# Reshaping a minibinder against an ArsR-type protein from Pyrodictium occultum

The target is an HTH arsR-type domain-containing protein: MVVMEVIFVEEHPLRARILQLLREHGAVYYSELLRSLEASRATLSWHLYVLLREGRVGAIRYRRYTIYYLRGRELEAVRSIAGRDRLFCSVLRDLAAGARPEEVAARYGISVRGLEGLRELARRLRGRLDEVCGEEQNVGE

The starting binder has 75 residues: DDDDDDDFFYSGYSAELKSEMFKEADAIIAELRREVKEAIKNGASEAEIMRLYDDAGKKVYRIFEEYKAKAAAEQ

Backbone model:
């Protein structure tokens, strides 16, 4: 059971709950937010828009998913997504190394639109990806 | 599990359409902020304030739907 926090009047309860879920899970898929909050798409989309425009959350597309995370906690977001999709770290490393989105899309079978926002996320984490994706084995040849 | 993606993150928009869409949505946010500040000053209940947010959200979602249709028509 998740305990909902009471917030100040100027912070809408649904936005407080969104932020709590992102804090707890690192990253949450749009469909998971919709289901967890039992909110309409219109209501959820509105509050996510407010949070995005305020710079409090970030969003990326990965494959067919839209995924939300807390700005400033990108490492936790990557760790969460990487735990659910074993290719995510490879995709992110390639983008961070300067690979073109078209090349990455072809390499992994993902549309270019299914990589929106990932390069910026990778750029913010340049040099730190090993902290969350560093479990990549050093394969001795 | 097929995701129903959030409409405002729809990447099918041209840069011009996104800019226009955000401009319209931001105007709704600006008006909402004024309405909420005045409502708080006047002692409005939490329920009244939540209704202001919900009404603004309906307007913004309608804007998103309109621009989604515009983007589809451009392709």
């Amino acid at each position: 059971m998740v305990v909902m926090e009471v917030i100040f009047v100027e912070e809408h309860p649904l936005r407080a709950r969104i932020l709590q879920l992102l804090r707890e899970h690192g990253a949450v898929y749009y469909s998971e937010l919709l289901r967890s909050l039992e909110a309409s798409r219109a209501t959820l989309s509105w509050h996510l828009y407010v949070l995005l425009r305020e710079g409090r959350v970030g969003a990326i597309r990965y494959r067919r998913y839209t995924i939300y995370y807390l700005r400033g906690r990108e490492l936790e977001a990557v760790r969460s997504i990487a735990g659910r999709d074993r290719l995510f770290c490879s995709v992110l490393r390639d983008l961070a190394a300067g690979a073109r989105p078209e090349e990455v899309a072809a390499r992994y079978g993902i549309s270019v639109r299914g990589l929106e926002g990932l390069r910026e996320l990778a750029r913010r984490l340049r040099g730190r990806l090993d902290e969350v994706c560093g479990e990549e084995q050093n394969v001795g040849e | 599990d097929d995701d129903d993606d959030d409409d405002f993150f729809y990447s099918g928009y041209s840069a011009e359409l996104k800019s226009e869409m955000f401009k319209e949505a931001d105007a709704i946010i600006a008006e909402l902020r004024r309405e909420v500040k005045e409502a708080i000053k006047n002692g409005a209940s939490e329920a009244e304030i939540m209704r202001l947010y919900d009404d603004a959200g309906k307007k913004v979602y309608r804007i998103f739907e309109e621009y989604k249709a515009k983007a589809a028509a451009e392709q």

The site centers on a target helix bearing Trp46, Tyr49 and Arg53, flanked by the region around His12 and a basic patch including Arg41 and Arg61. The binder presents two helices and an aspartate-rich N-terminal loop. All structures and binding effects here come from computation, not measurement. Each trial mutates the incumbent, the best binder so far.

## The binder's loop and helices

Ser11Glu + Ala25Leu + Ile29Leu is evaluated for binding, and the prediction is favorable. On the first helix, Leu25 keeps alanine's contact with target Tyr49, while Leu29 keeps target Trp46 but leaves Tyr49. Loop position 11 loses its contact with target Arg113. The leucines may fit the aromatic surface better, though no mutation is tested alone. All three carry forward.

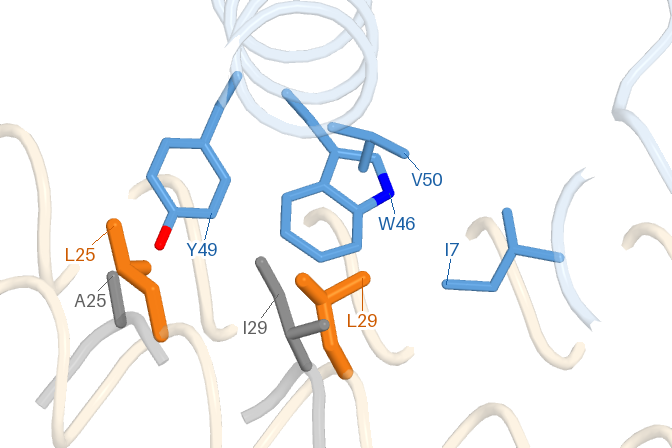
Ile29Leu and Ala25Leu near target Trp46 and Tyr49, with old side chains gray, new ones orange and target residues blue. The close-ups each come from a single predicted structure, whose polar contacts are dashed; the text follows the consensus of the predictions, so the two can differ.

Consider Phe9Asp + Ser19Ala + Arg62Ala, which is predicted to worsen binding greatly. No reliable pose emerges. In the incumbent, loop residue Phe9 lies against target Ala59, Ile60, Arg61, Thr66 and Glu116, while the other two positions lack steady contacts. Replacing that ring with a small charged group is the likeliest cause.

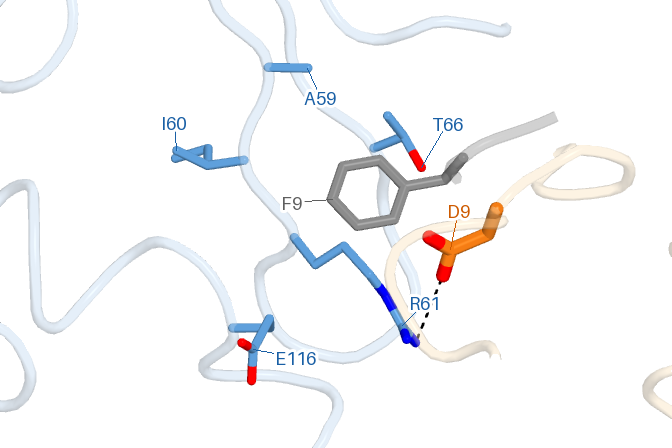
Phe9Asp beside target Ala59, Ile60, Arg61, Thr66 and Glu116.

For the Asp2Leu + Met50Arg variant, predicted binding deteriorates. Loop residue Asp2 only grazes target Arg64, as does second-helix Met50 with target His12. The variant's placement is uncertain, and such faint contacts leave the loss unexplained.

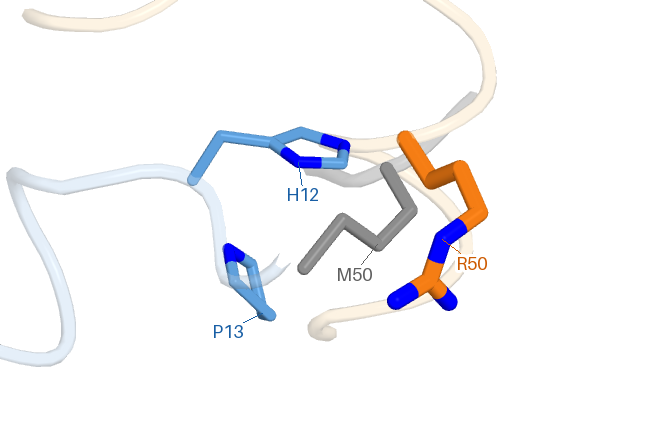
Met50Arg near target His12 and Pro13.

## The face opposite target Trp46 and Tyr49

Following Asp26Ala + Ile40Val, the modelled complex shows severely impaired binding and no dependable pose. On the first helix, Asp26 hydrogen-bonds to target Tyr49 and forms a salt bridge with target Arg53. Alanine can do neither, which probably matters more than trimming Ile40, a residue without a steady partner here.

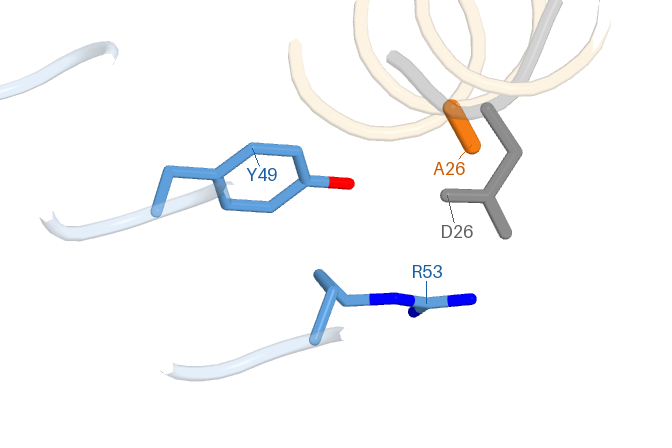
Asp26Ala opposite target Tyr49 and Arg53.

The Gly57Leu + Tyr61Lys variant should, by prediction, bind far more tightly than the incumbent. On the second helix, Gly57 only brushes target Trp46, whereas leucine rests against both Trp46 and Thr43. Lys61 retains tyrosine's contact with target Ala42. The pose shifts, bringing binder Leu25 onto target Trp46 and giving binder Asp7 a hydrogen bond to target Ser45. Filling the space left by glycine plausibly helps, but the lysine may contribute. Both mutations are kept.

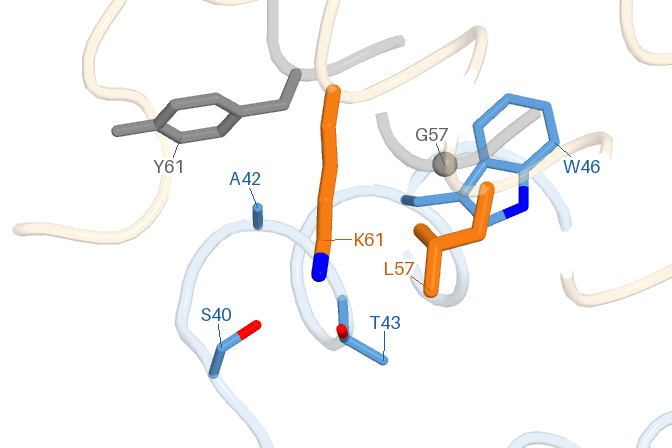
Tyr61Lys and Gly57Leu by target Ser40, Ala42, Thr43 and Trp46.

With Asp26Met + Ile40Gly, predicted affinity falls sharply, and the binder cannot be placed reliably. Methionine lacks the carboxylate that engages target Tyr49 and Arg53. Glycine removes the side chain that now touches target Val9 and may also loosen the helix.

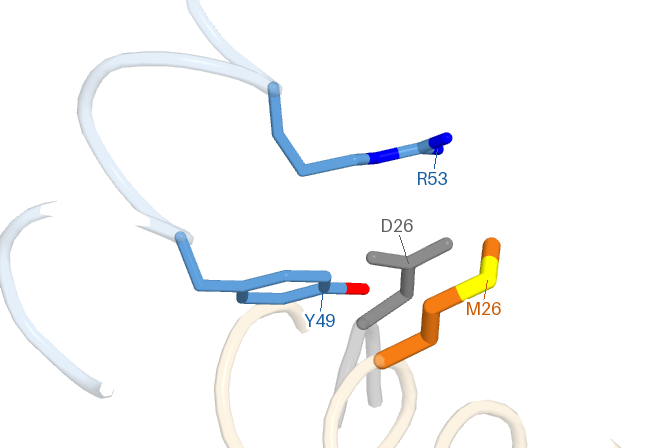
Asp26Met facing target Tyr49 and Arg53.

Leu25Ile + Lys61Leu is assessed next, and the computed call is strongly unfavorable. The incumbent's Leu25 meets target Trp46 and Tyr49, and its Lys61 meets target Ala42, but the variant has no convincing pose. Isoleucine branches closer to the backbone and may fit poorly, although losing the lysine could also matter.

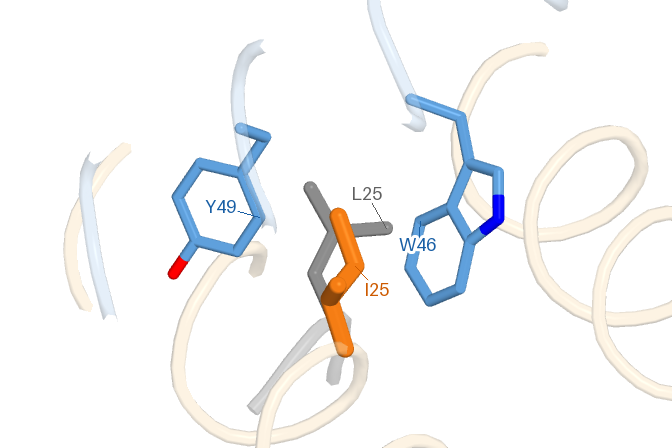
Leu25Ile beside target Trp46 and Tyr49.

## The N-terminal loop and the helical core

Consider Asp1Leu + Asp4Val + Ile49Thr, which is expected to worsen binding. Neither loop aspartate has a steady partner, whereas Leu1 reaches target Tyr29, Glu32 and Tyr65, and Val4 skims target Arg64. Position 49 loses a faint contact with target Val9. Hydrogen bonds to target Arg41 and Ser45 and a contact with target Glu54 disappear, perhaps outweighing the gains at the tip.

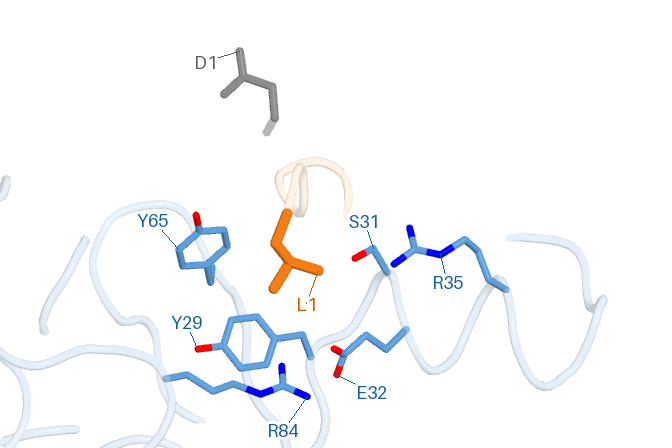
Asp1Leu near target Tyr29, Glu32 and Tyr65, with the old binder laid onto the new pose.

For the Tyr53Phe + Val60Glu variant, modelled binding deteriorates badly, leaving no trustworthy pose. On the second helix, Tyr53 touches target His12 and hydrogen-bonds to the backbone of target Val9, while Val60 sits against target Trp46. Removing the hydroxyl or placing a charge against the tryptophan could each be costly.

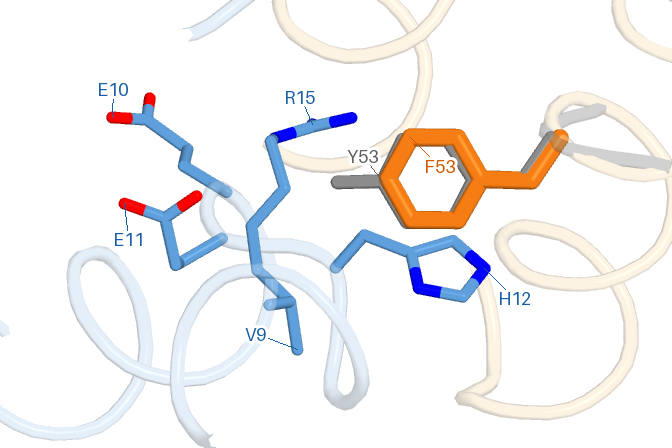
Tyr53Phe near target Val9 and His12, with the variant laid onto the earlier design's pose.

Following Asp26Trp + Leu29Ile + Glu46Tyr, the complex is predicted to be much weaker, and its geometry is unresolved. Tryptophan cannot replace the salt bridge to target Arg53. The other mutations alter side chains touching target Trp46 and Val50 (position 29) and target Phe8 (position 46), so the cause may be shared.

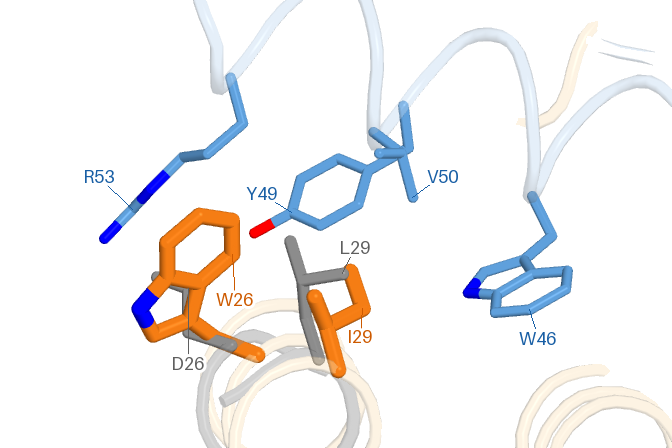
Leu29Ile and Asp26Trp opposite target Trp46, Tyr49, Val50 and Arg53.

The Asp4Asn + Glu11Ile variant is expected to bind less tightly than the incumbent. Asn4 picks up a marginal contact with target Arg64, and position 11 moves from grazing target Arg113 to leaning on target Arg61. The loop loses hydrogen bonds to target Arg41 and Ser45. Removing two negative charges may suit this basic patch poorly.

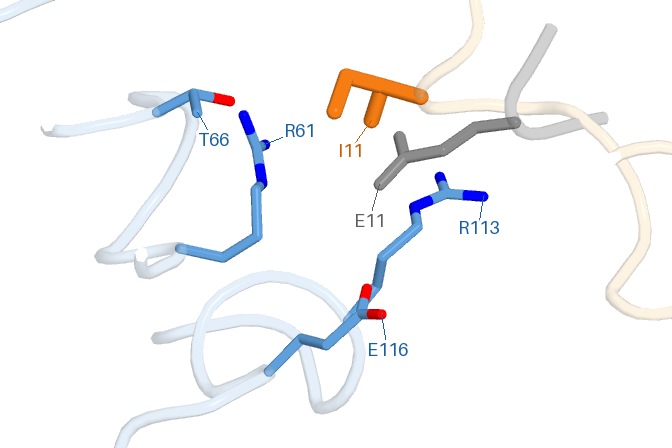
Glu11Ile among target Arg61, Thr66, Arg113 and Glu116.

With Glu11Ser + Leu25Ile, computed affinity drops steeply. Ser11 brushes target Arg61 instead of Arg113, and Ile25 still meets target Trp46 and Tyr49. The pose shifts, however, and hydrogen bonds to target Ser45, Tyr68 and Tyr49 vanish. Both Ile25 variants fare badly, suggesting that side-chain shape matters here, though neither isolates it.

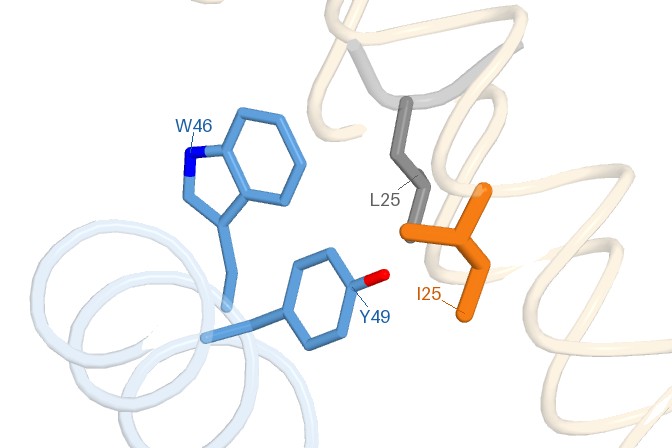
Leu25Ile against target Trp46 and Tyr49.

## The aspartate stretch and the helix flanks

Asp7Val + Asp26Asn is evaluated, and the predicted effect is highly unfavorable, with no credible pose. Loop residue Asp7 hydrogen-bonds to target Ser45 and Tyr68, which a valine side chain cannot do. Asparagine preserves roughly the shape of Asp26 but lacks its charge for target Arg53. Either loss could be responsible.

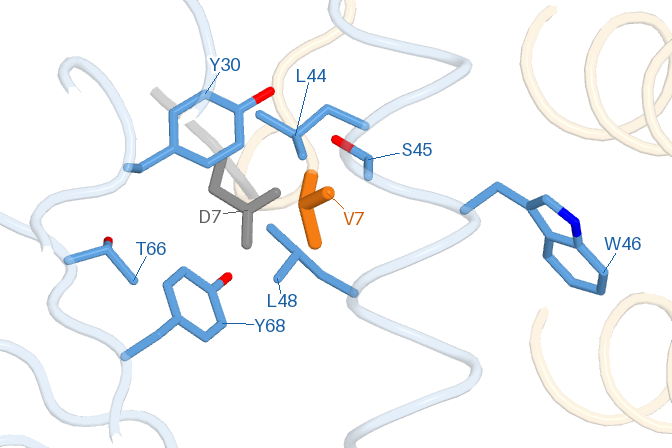
Asp7Val near target Tyr30, Ser45 and Tyr68, with the variant laid onto the earlier design's pose.

Consider Leu25Gly + Val36Ala + Glu46Ile, which is modelled to weaken binding drastically. No pose is well supported. Glycine strips away the side chain covering target Trp46 and Tyr49, probably the main cost. The other mutations disturb a light contact with target Val9 and a contact with target Phe8, respectively.

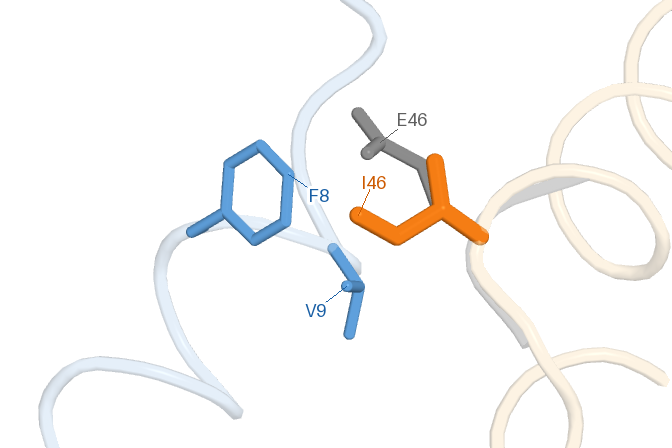
Glu46Ile near target Phe8 and Val9, with the variant laid onto the earlier design's pose.

For the Phe8Tyr + Arg33Lys variant, predicted binding improves. The loop's aromatic ring moves from target Thr66 to Arg61. On the first helix, position 33 trades a salt bridge with target Glu54 for contact with target Phe8. In the shifted pose, binder Phe9 gains target Arg41 and Ala42, while binder Asp7 loses its hydrogen bonds to target Ser45 and Tyr68. The benefit may come from this overall reseating. Both mutations enter the incumbent.

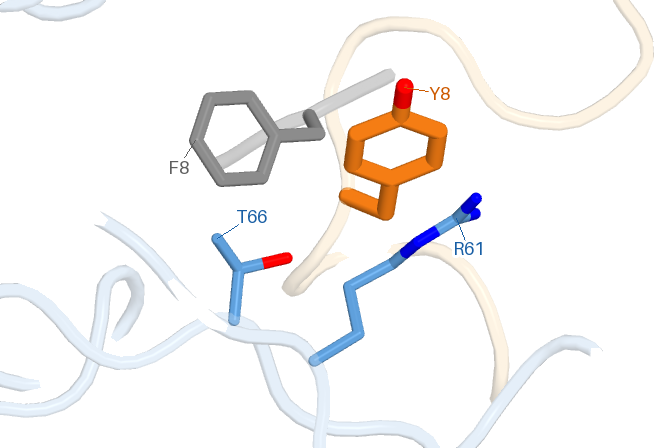
Phe8Tyr by target Arg61 and Thr66, with the old binder laid onto the new pose.

Following Asp1Met + Phe22Ser + Ile40Leu, the modelled complex shows impaired binding. Position 1 remains without a steady partner. Ser22 keeps the backbone hydrogen bond to target Tyr49 but loses the ring's packing there, and position 40 exchanges target Met4 and Ile7 for Val6. The pose shifts, and reduced nonpolar contact may explain the decline.

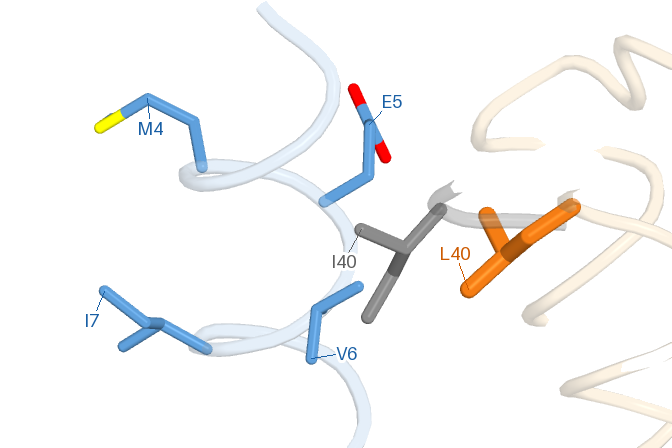
Ile40Leu alongside target Met4, Glu5, Val6 and Ile7.

The Asp6Tyr + Met50His variant is predicted to bind more weakly than the incumbent. Asp6 has no steady partner, and tyrosine makes only glancing contacts, including target Arg41 and Tyr65. His50 loses methionine's faint contact with target His12. Binder Tyr8 and Phe9 leave target Arg61 and Arg41, suggesting that the added ring unsettles the loop.

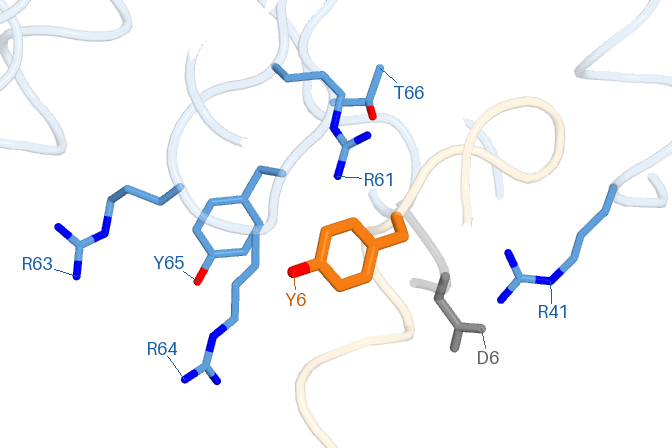
Asp6Tyr near target Arg41, Arg61, Arg64 and Tyr65.

With Asp4Gln + Asp7Glu, expected affinity falls. Position 4 loosens its contact with target Arg64. Asp7 lies against target Tyr30 and Tyr65 and hydrogen-bonds to the backbone of target Ser31, whereas Glu7 bonds through its own backbone to target Arg41. The pose shifts and the loop's aromatics lose contacts, so length may matter as well as charge.

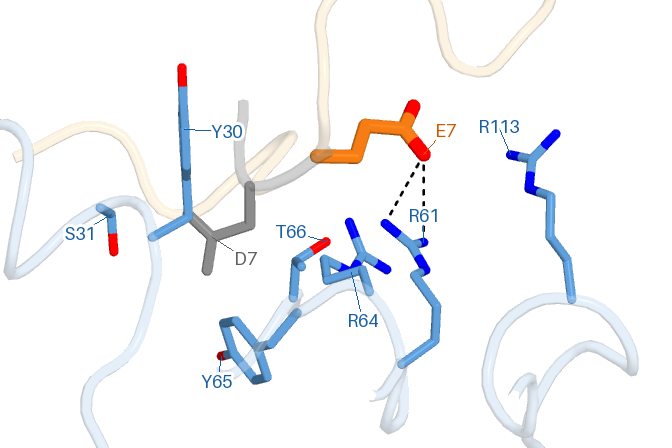
Asp7Glu near target Tyr30, Ser31 and Tyr65.

## What the target asks of a binder

The best design carries Phe8Tyr + Ser11Glu + Ala25Leu + Ile29Leu + Arg33Lys + Gly57Leu + Tyr61Lys. It has a confidently modelled interface and is predicted to bind far better than the start.

Its sequence is: DDDDDDDYFYEGYSAELKSEMFKELDAILAELKREVKEAIKNGASEAEIMRLYDDALKKVKRIFEEYKAKAAAEQ

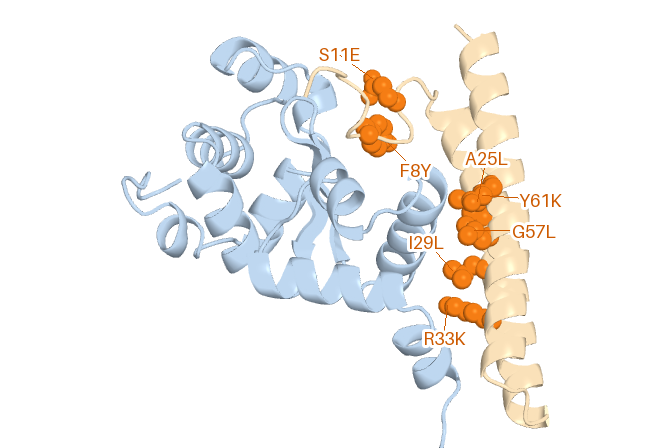
The final complex, with the target pale blue, the binder pale orange and side chains that differ from the start as orange spheres.

Because mutations come in groups, individual preferences are inferences. The predictions favor nonpolar cover for target Trp46 from binder Leu25, Leu29, Leu57, Val60 and Phe64, with Phe22 and Leu25 against target Tyr49. They favor aspartate at binder position 26, pairing with target Tyr49 and Arg53, since every variant replacing it fares much worse. At the flanks, they support binder Ile40 against target Met4 and Ile7, Tyr53 against target Phe8 and His12, and lysines at 33 and 61.

In the binder's loop, they favor aromatics at 8 and 9 and acidic residues facing the basic patch, including Asp7 and Glu11, which ends up forming salt bridges with target Arg61 and Arg113. They argue against isoleucine or glycine at 25, charge at 9 or 60, and trading the loop's acidic residues for nonpolar ones.